# Reading a Minibinder's Interface with a Calcineurin-like Phosphoesterase

A phenylalanine sits on a loop beside a cluster of histidines, offering its aromatic ring to a partner. It belongs to our target, a calcineurin-like phosphoesterase domain-containing protein from the DPANN group.

Target sequence: MKLLLFTDIHGSSTALKRIGQKVKAQKPDLLVCSGDISIFEHGIKGILRKLNKLNKKIVIVHGNHEDESTFIRYSKIFRNIIYIHKKNFIESKIMFIGYGGGGFSMVGKEFEKISRTKFKESINKNKDKKIVLITHAPPYRTKLDKLVEGHCGNKSIRQFVEKNKVDLLICGHLHENFGKEDKIGKTKIINPGPYGKIIEI

Starting minibinder, 79 residues: SRRVRRVRRRFRRVFRRLRRRVRRGEGTKDELLELFRQGAKRIFKSLMADPETTLDEYDQFYKIYQQYQVRLNKLVYPQ

Backbone model:
């Protein structure tokens, strides 16, 4: 399956244009977004409309600039926008699981609760599938959560990836780490940046 | 730019108020992080209100916001 990954476009018309050009040229099967498509939801309906017009399913979580209610509302209007916060989505041999927001937190009690129950159970029922986790926050102690001030990523997400089968984690949030990749055990971790990154999985 | 310098000054003011609350044991972690988000949103609205604000200045706003977010996380989470 060919995926186009992006994050943190923050309303950039350049990012939307480049994503559209890659959809045309590379013909991905699915788009994946780890949030912050806007700055505090400014122009977010227009951004989502442009993304929807790409005519590819877009599996998405919210970032730190968007409310859950906004995505719940607009995913009912824009049929290609598949909002998966605290949900899963199966396409072919891949199960996507998503948890949005959380970029401000190094420990997530709500994430820990849903990860021990719903996400763990879904993974155990889908051992024949590749598992793609979509978060906005990067996992703790990777190249993806490192700043000059040190590591600031999510410890709860890291623990989940260490304890469960996850083939790919897609995150965002930290602009200094756009384009970077790392591993936790066998799990590949990607911050794709805003301009679209093509991968095969 | 004058707009970016004002943004830095306003973020510094928001951060200092939250640091004082942390030192006094006031507020939950979630409440403190939300107060920071609200302060950042007010600063962003000031940029939006000025029709001369450039795309580079919006990008600089986000970088400053992220820098102060990291500083606040270090205060409210044990390391």
């Amino acid at each position: 399956m060919k995926l186009l990954l992006f994050t943190d476009i923050h309303g950039s018309s350049t990012a939307l244009k480049r994503i559209g050009q890659k959809v045309k040229a590379q013909k991905p099967d699915l788009l994946v977004c780890s949030g912050d498509i806007s700055i505090f939801e400014h122009g977010i309906k227009g951004i989502l409309r442009k993304l929807n017009k790409l005519n590819k399913k877009i599996v998405i979580v919210h970032g730190n600039h968007e409310d859950e209610s906004t995505f719940i509302r607009y995913s009912k209007i824009f049929r290609n926008i598949i909002y998966i916060h605290k949900k899963n989505f199966i396409e072919s041999k891949i199960m996507f699981i998503g948890y949005g927001g959380g970029g401000f937190s190094m420990v997530g009690k709500e994430f820990e609760k849903i990860s021990r129950t719903k996400f763990k159970e879904s993974i155990n029922k889908n051992k024949d599938k590749k598992i793609v986790l979509i978060t906005h926050a990067p996992p703790y102690r990777t190249k993806l959560d490192k700043l000059v001030e040190g590591h600031c990523g999510n410890k709860s997400i890291r623990q989940f990836v260490e304890k469960n089968k996850v083939d790919l984690l897609i995150c965002g949030h930290l602009h200094e780490n756009f384009g970077k990749e790392d591993k936790i055990g066998k799990t590949k971790i990607i911050n794709p940046g805003p301009y679209g990154k093509i991968i095969e999985i | 730019s004058r707009r970016v310098r004002r943004v830095r000054r306003r973020f510094r003011r928001v951060f200092r108020r939250l640091r004082r609350r942390v030192r006094r044991g006031e507020g939950t972690k979630d409440e403190l992080l939300e107060l920071f988000r609200q302060g950042a949103k007010r600063i962003f609205k000031s940029l939006m209100a000025d029709p001369e604000t450039t795309l580079d200045e919006y990008d600089q706003f986000y970088k400053i916001y992220q820098q102060y977010q990291v500083r606040l996380n270090k205060l409210v989470y044990p390391q």

Every structure here, and every verdict on whether binding rises, falls or holds, is computed rather than measured. Each round mutates the running best binder.

## Round 1: A40I

Problem: What does a larger, branched side chain do on helix 2?

Solution: Predicted affinity holds about level, so the start remains the running best. Isoleucine rests against target F40, which alanine only grazes, but binder F61 and Y65 lose that ring, perhaps cancelling the gain.

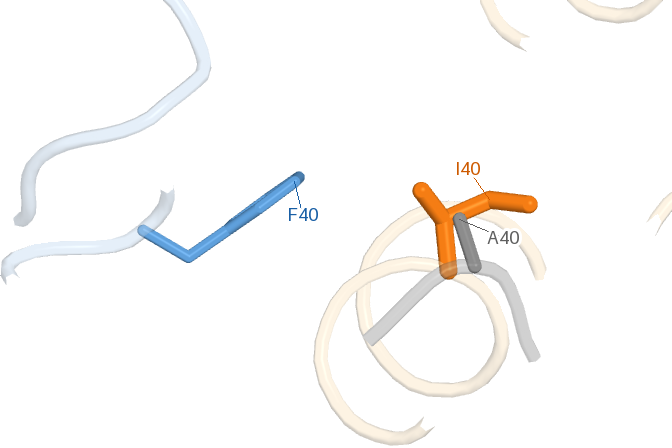
A40I beside target F40, with the old side chain gray, the new one orange and the target blue. Each close-up shows one of several predicted models, with close polar atoms joined by dashes; a bond that most other predictions lack is treated as absent in the text.

## Round 2: F36L

Problem: What if a helix 2 phenylalanine becomes leucine?

Solution: The calculation strongly favors F36L, which is carried forward. Neither residue steadily touches the target, so the effect is probably indirect. Binder D30, R37 and A40 gain contacts with target S105, N64 and F40, respectively, while helix 3 loses some.

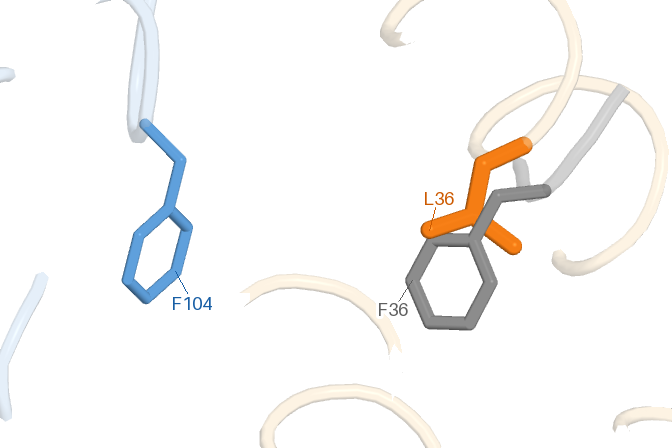
F36L with target F104.

## Round 3: M48L, Y65V, N73I

Problem: How do three aliphatic replacements across helices 2 and 3 fare?

Solution: The modelled interaction gets much weaker. Binder L48 keeps methionine's partners, V65 trades target F40 for F104, and I73 loses asparagine's hydrogen bond to the F104 backbone. The binder also shifts, and no single mutation can be blamed.

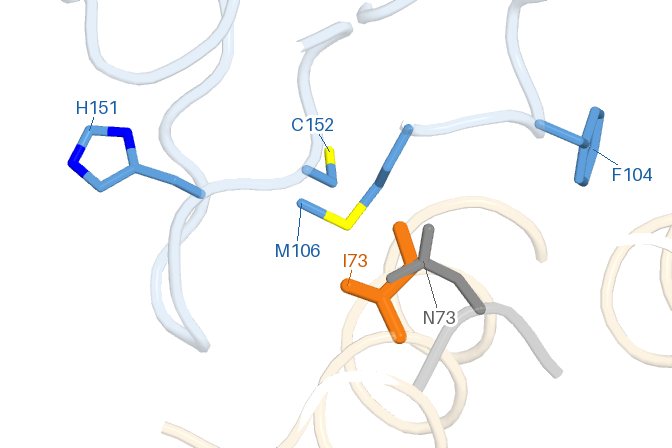
N73I with target F104, M106, H151 and C152.

## Round 4: K41V

Problem: What happens when a helix 2 lysine becomes valine?

Solution: Predicted affinity falls sharply. Lysine lays its hydrocarbon stem against target F40 and forms a salt bridge with target D67. Short, uncharged valine cannot do both jobs, and the variant has no reliable placement.

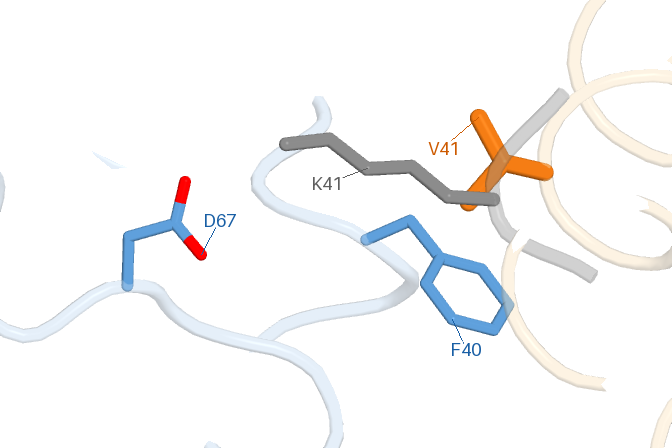
K41V with target F40 and D67.

## Round 5: L33V, A40L, Y77M

Problem: What comes of changing helix 2 and the terminal loop together?

Solution: The trio is heavily disfavored by the calculation. Beforehand, binder L33 touches target F104 and S105, A40 meets target F40, and Y77 lies along target S105 to V107. The new complex is too uncertain to show which change matters.

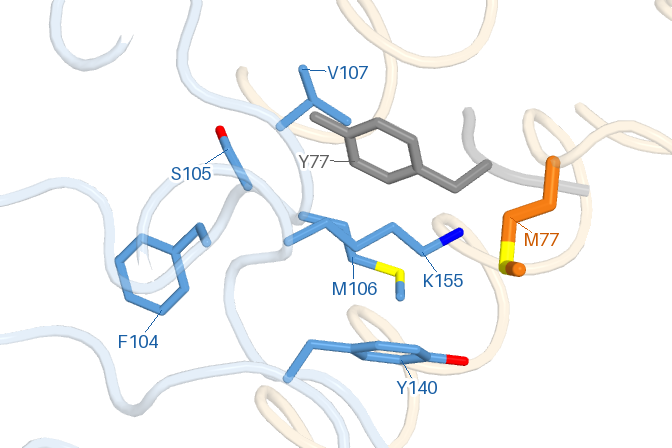
Y77M with target residues including S105, M106 and V107.

## Round 6: Y77F

Problem: What does removing a hydroxyl from the terminal loop do?

Solution: It is expected to hurt. Tyrosine hydrogen-bonds to the backbone of target M106 and contacts its neighbors, whereas phenylalanine merely brushes M106. The hydroxyl plausibly holds the ring in place.

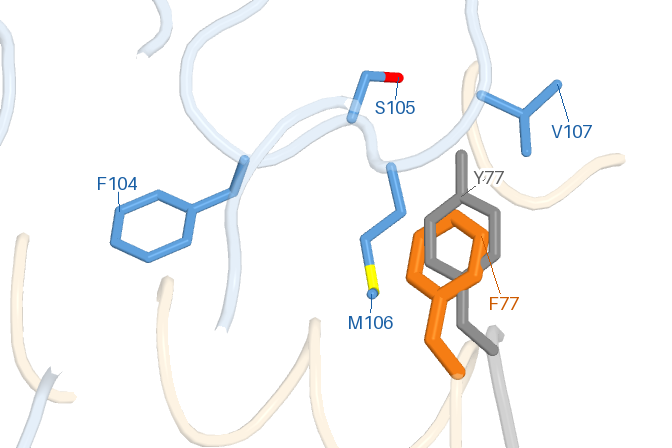
Y77F with target F104, S105, M106 and V107.

## Round 7: K41F

Problem: How does an aromatic ring compare with lysine on helix 2?

Solution: Predicted affinity drops steeply, and no dependable binding arrangement emerges. Phenylalanine could in principle meet target F40 but, like valine, cannot pair with target D67. Both results suggest that lysine's charge matters.

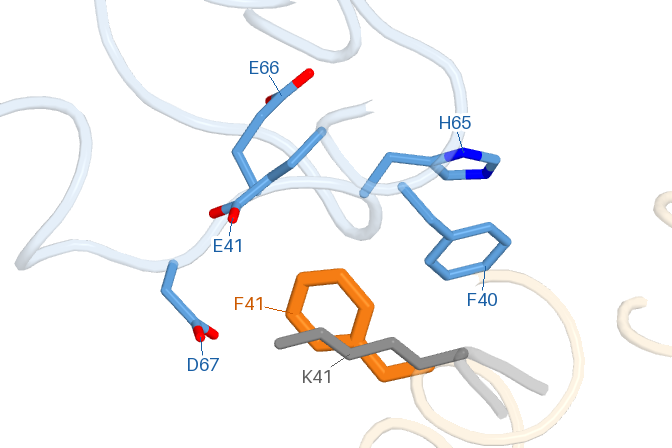
K41F with target residues including F40 and D67.

## Round 8: R37N, M48S, Y77I

Problem: What do smaller side chains do in helix 2 and the terminal loop?

Solution: The modelled interaction weakens greatly, leaving the binder's position unresolved. The mutations remove the arginine that pairs with target D67, the methionine against target I39 and H42, and the tyrosine bonded to target M106. Any of these losses could contribute.

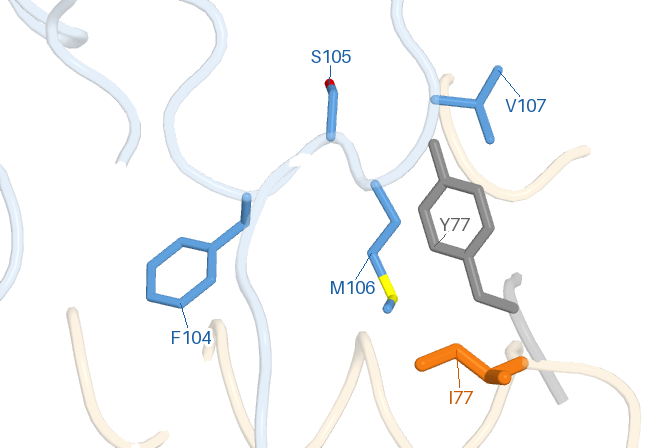
Y77I with target F104, S105, M106 and V107.

## Round 9: Y58I

Problem: What if isoleucine replaces a tyrosine on helix 3?

Solution: Predicted affinity rises, and Y58I joins F36L in the running best. Tyrosine has no lasting target contact, and isoleucine only skims target I39. The benefit may lie elsewhere: binder F61 regains target F40, and binder K74 hydrogen-bonds to the target's H151 backbone.

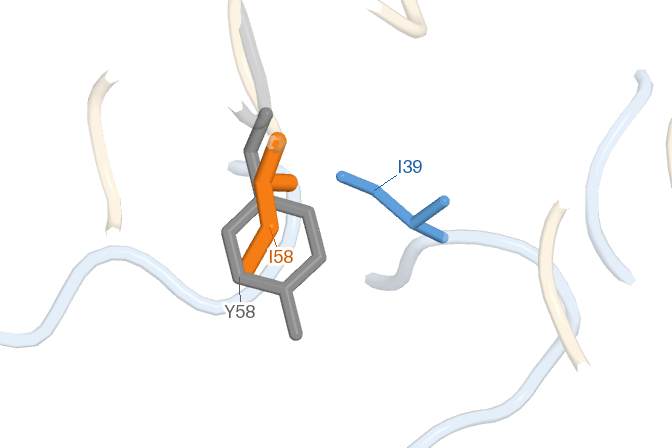
Y58I with target I39.

## Round 10: L33M

Problem: How does exchanging one hydrophobic residue for another on helix 2 turn out?

Solution: It is expected to hurt considerably. Leucine contacts target F104 and S105, while methionine keeps only F104. Binder N73 and K74 also lose hydrogen bonds to the target backbone, so leucine's branched shape may help seat the neighboring helix.

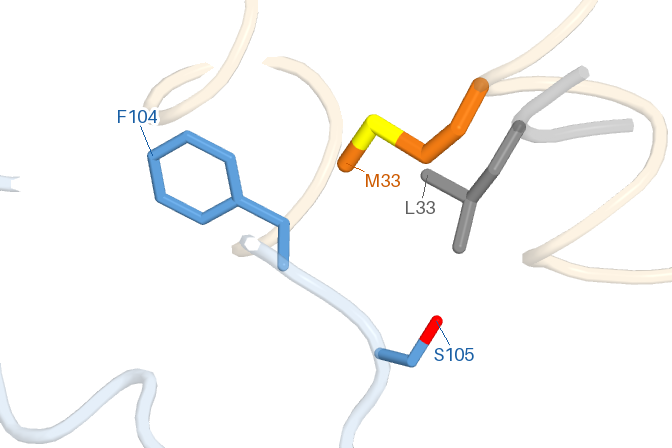
L33M with target F104 and S105.

## Round 11: K74E

Problem: What follows a charge reversal late in helix 3?

Solution: Predicted affinity falls a long way. Lysine lies against target E149 and bonds to the H151 backbone. Glutamate loses that bond and puts negative charge beside E149, where repulsion is likely. Binder N73 and Y77 lose hydrogen bonds too.

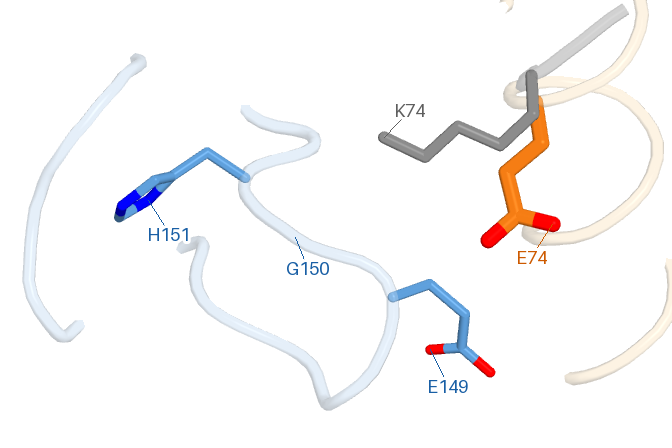
K74E with target E149, G150 and H151.

## Round 12: Y65F, Q66R, K74R

Problem: What happens when helix 3 sheds a hydroxyl and takes two arginines?

Solution: The modelled interaction is essentially unchanged, and the running best stands. Binder F65 still meets target F40 and H65. R66 exchanges a hydrogen bond to target E176 for one to the H173 backbone, and R74 adds one to target E149's backbone. Extra bonds need not bring a net gain.

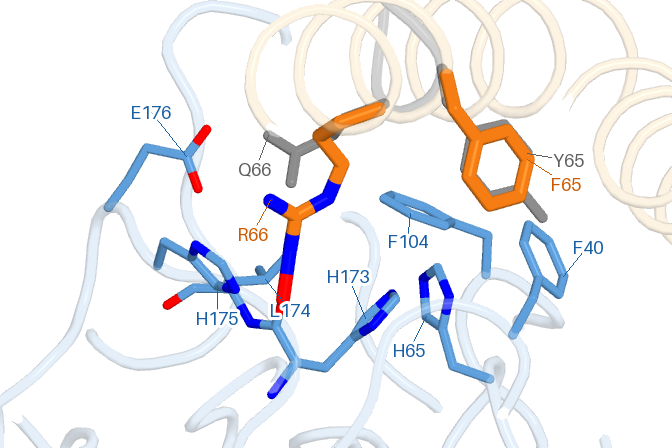
Q66R and Y65F with target residues including F40, H65, H173 and E176.

## Round 13: R37L, A40Q, K74I

Problem: Across helices 2 and 3, what if two basic residues turn hydrophobic and an alanine turns polar?

Solution: The calculation strongly disfavors the set and cannot settle on a complex. Leucine cannot reproduce arginine's salt bridge to target D67, nor isoleucine lysine's bond to target H151. Glutamine might also crowd target F40, but these effects cannot be separated.

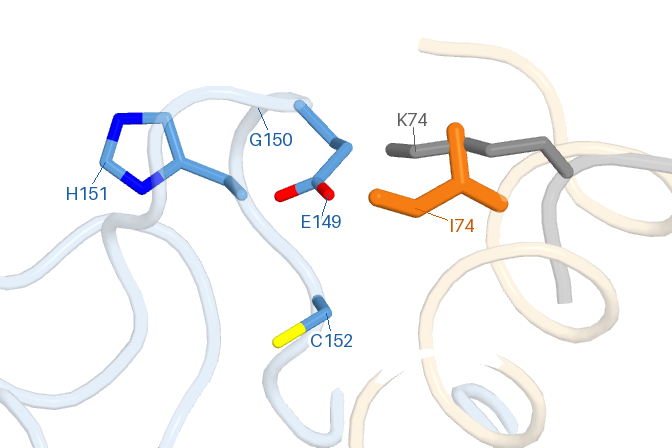
K74I with target E149, G150, H151 and C152.

## Round 14: A40G, Y62L, K74R

Problem: On the same helices, what comes of trimming two residues and lengthening a basic one?

Solution: Predicted affinity rises greatly, and all three mutations are kept. Binder G40 has only a glancing contact with target F40. L62 gives up tyrosine's contacts with target H65 and H175, keeps H10 and gains hydrophobic I39. R74 hydrogen-bonds to the backbones of target E149 and H151, as arginine's broad tip allows. K74R also appears in the neutral round 12, and no variant isolates any of the three.

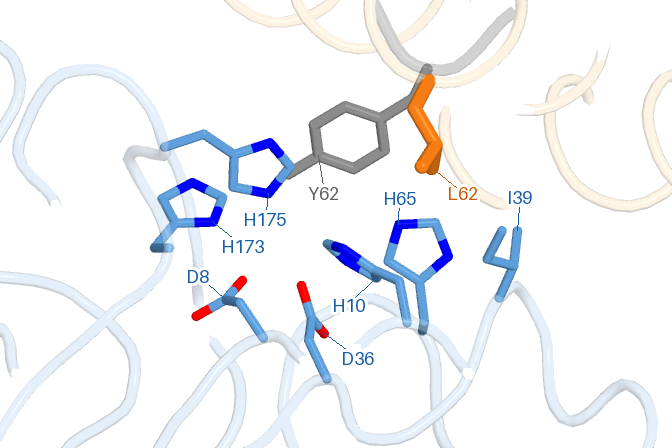
Y62L with target residues including H10, I39, H65 and H175.

## Round 15: Q79V

Problem: What does valine do at the binder's C-terminus?

Solution: Predicted affinity barely moves, and the mutation is not kept. Glutamine only grazes target H151 and valine finds no steady partner, so little seems at stake here.

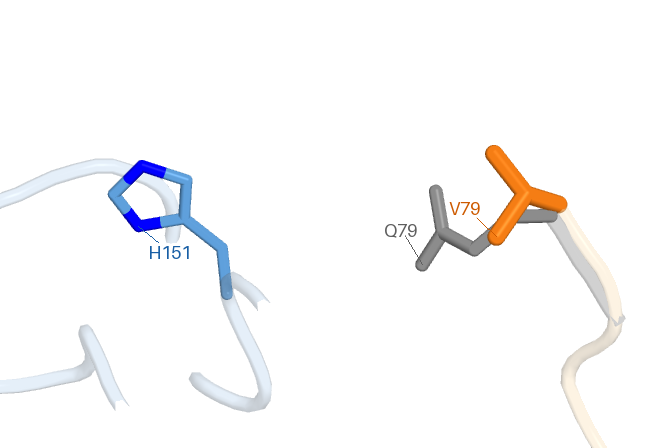
Q79V with target H151.

## Round 16: R37V, Y65R, N73T

Problem: What if helix 2 trades arginine for valine while helix 3 takes arginine and threonine?

Solution: The modelled interaction gets far weaker. Binder V37 touches target F104 but loses arginine's bonds to N64 and D67. R65 and T73 keep their predecessors' partners, which makes R37V the likeliest cause, though it is never tested alone.

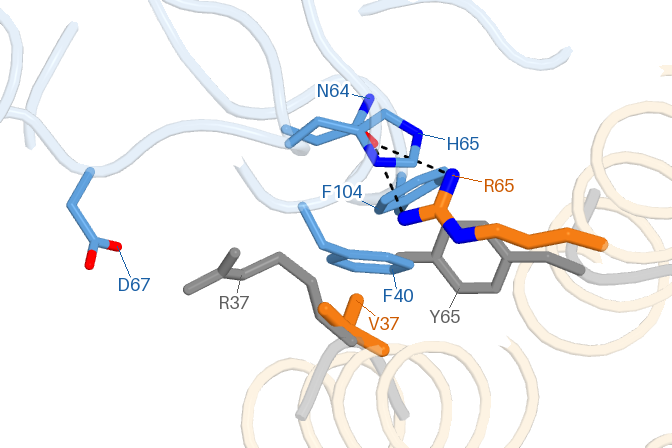
Y65R and R37V with target F40, N64, H65, D67 and F104.

## The resulting design

The overall best comes from round 14. It carries F36L, A40G, Y58I, Y62L and K74R, and the calculation favors it far above the start.

Final sequence: SRRVRRVRRRFRRVFRRLRRRVRRGEGTKDELLELLRQGGKRIFKSLMADPETTLDEIDQFLKIYQQYQVRLNRLVYPQ

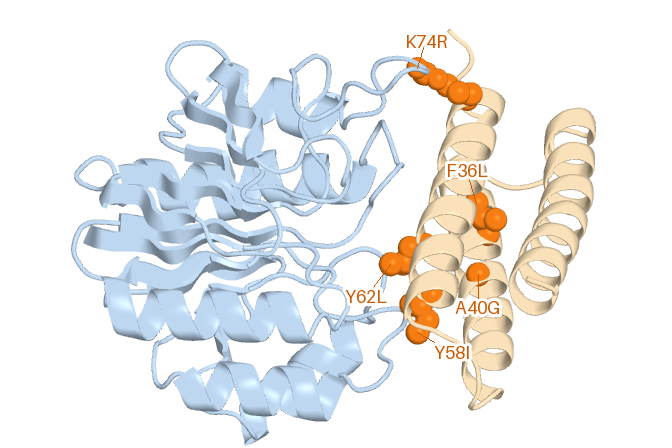
The whole final complex, with the target pale blue, the binder pale orange and side chains that differ from the start as orange spheres.

## What this target wants

On binder helix 2, the predictions favor long, positive side chains facing target D67: K41 on direct evidence, and R37 from combined mutations only. They prefer leucine to methionine at 33, against target F104 and S105. Binder F44 and M48 cover the target's I39, F40 and H42 patch.

On helix 3 and the terminal loop, they favor a positive residue at 74 beside target E149, and tyrosine at 77 to bond with the target's M106 backbone. The best design also keeps an aromatic residue at 65 against target F40, and asparagine at 73 bonded to target F104's backbone. Leucine at 36 and isoleucine at 58 are preferred to the original aromatics despite scant contact, while G40, L62 and R74 are supported only as a set.

The predictions argue against hydrophobic replacements for the charges facing target D67, an acid beside target E149, and removing the hydroxyl of binder Y77.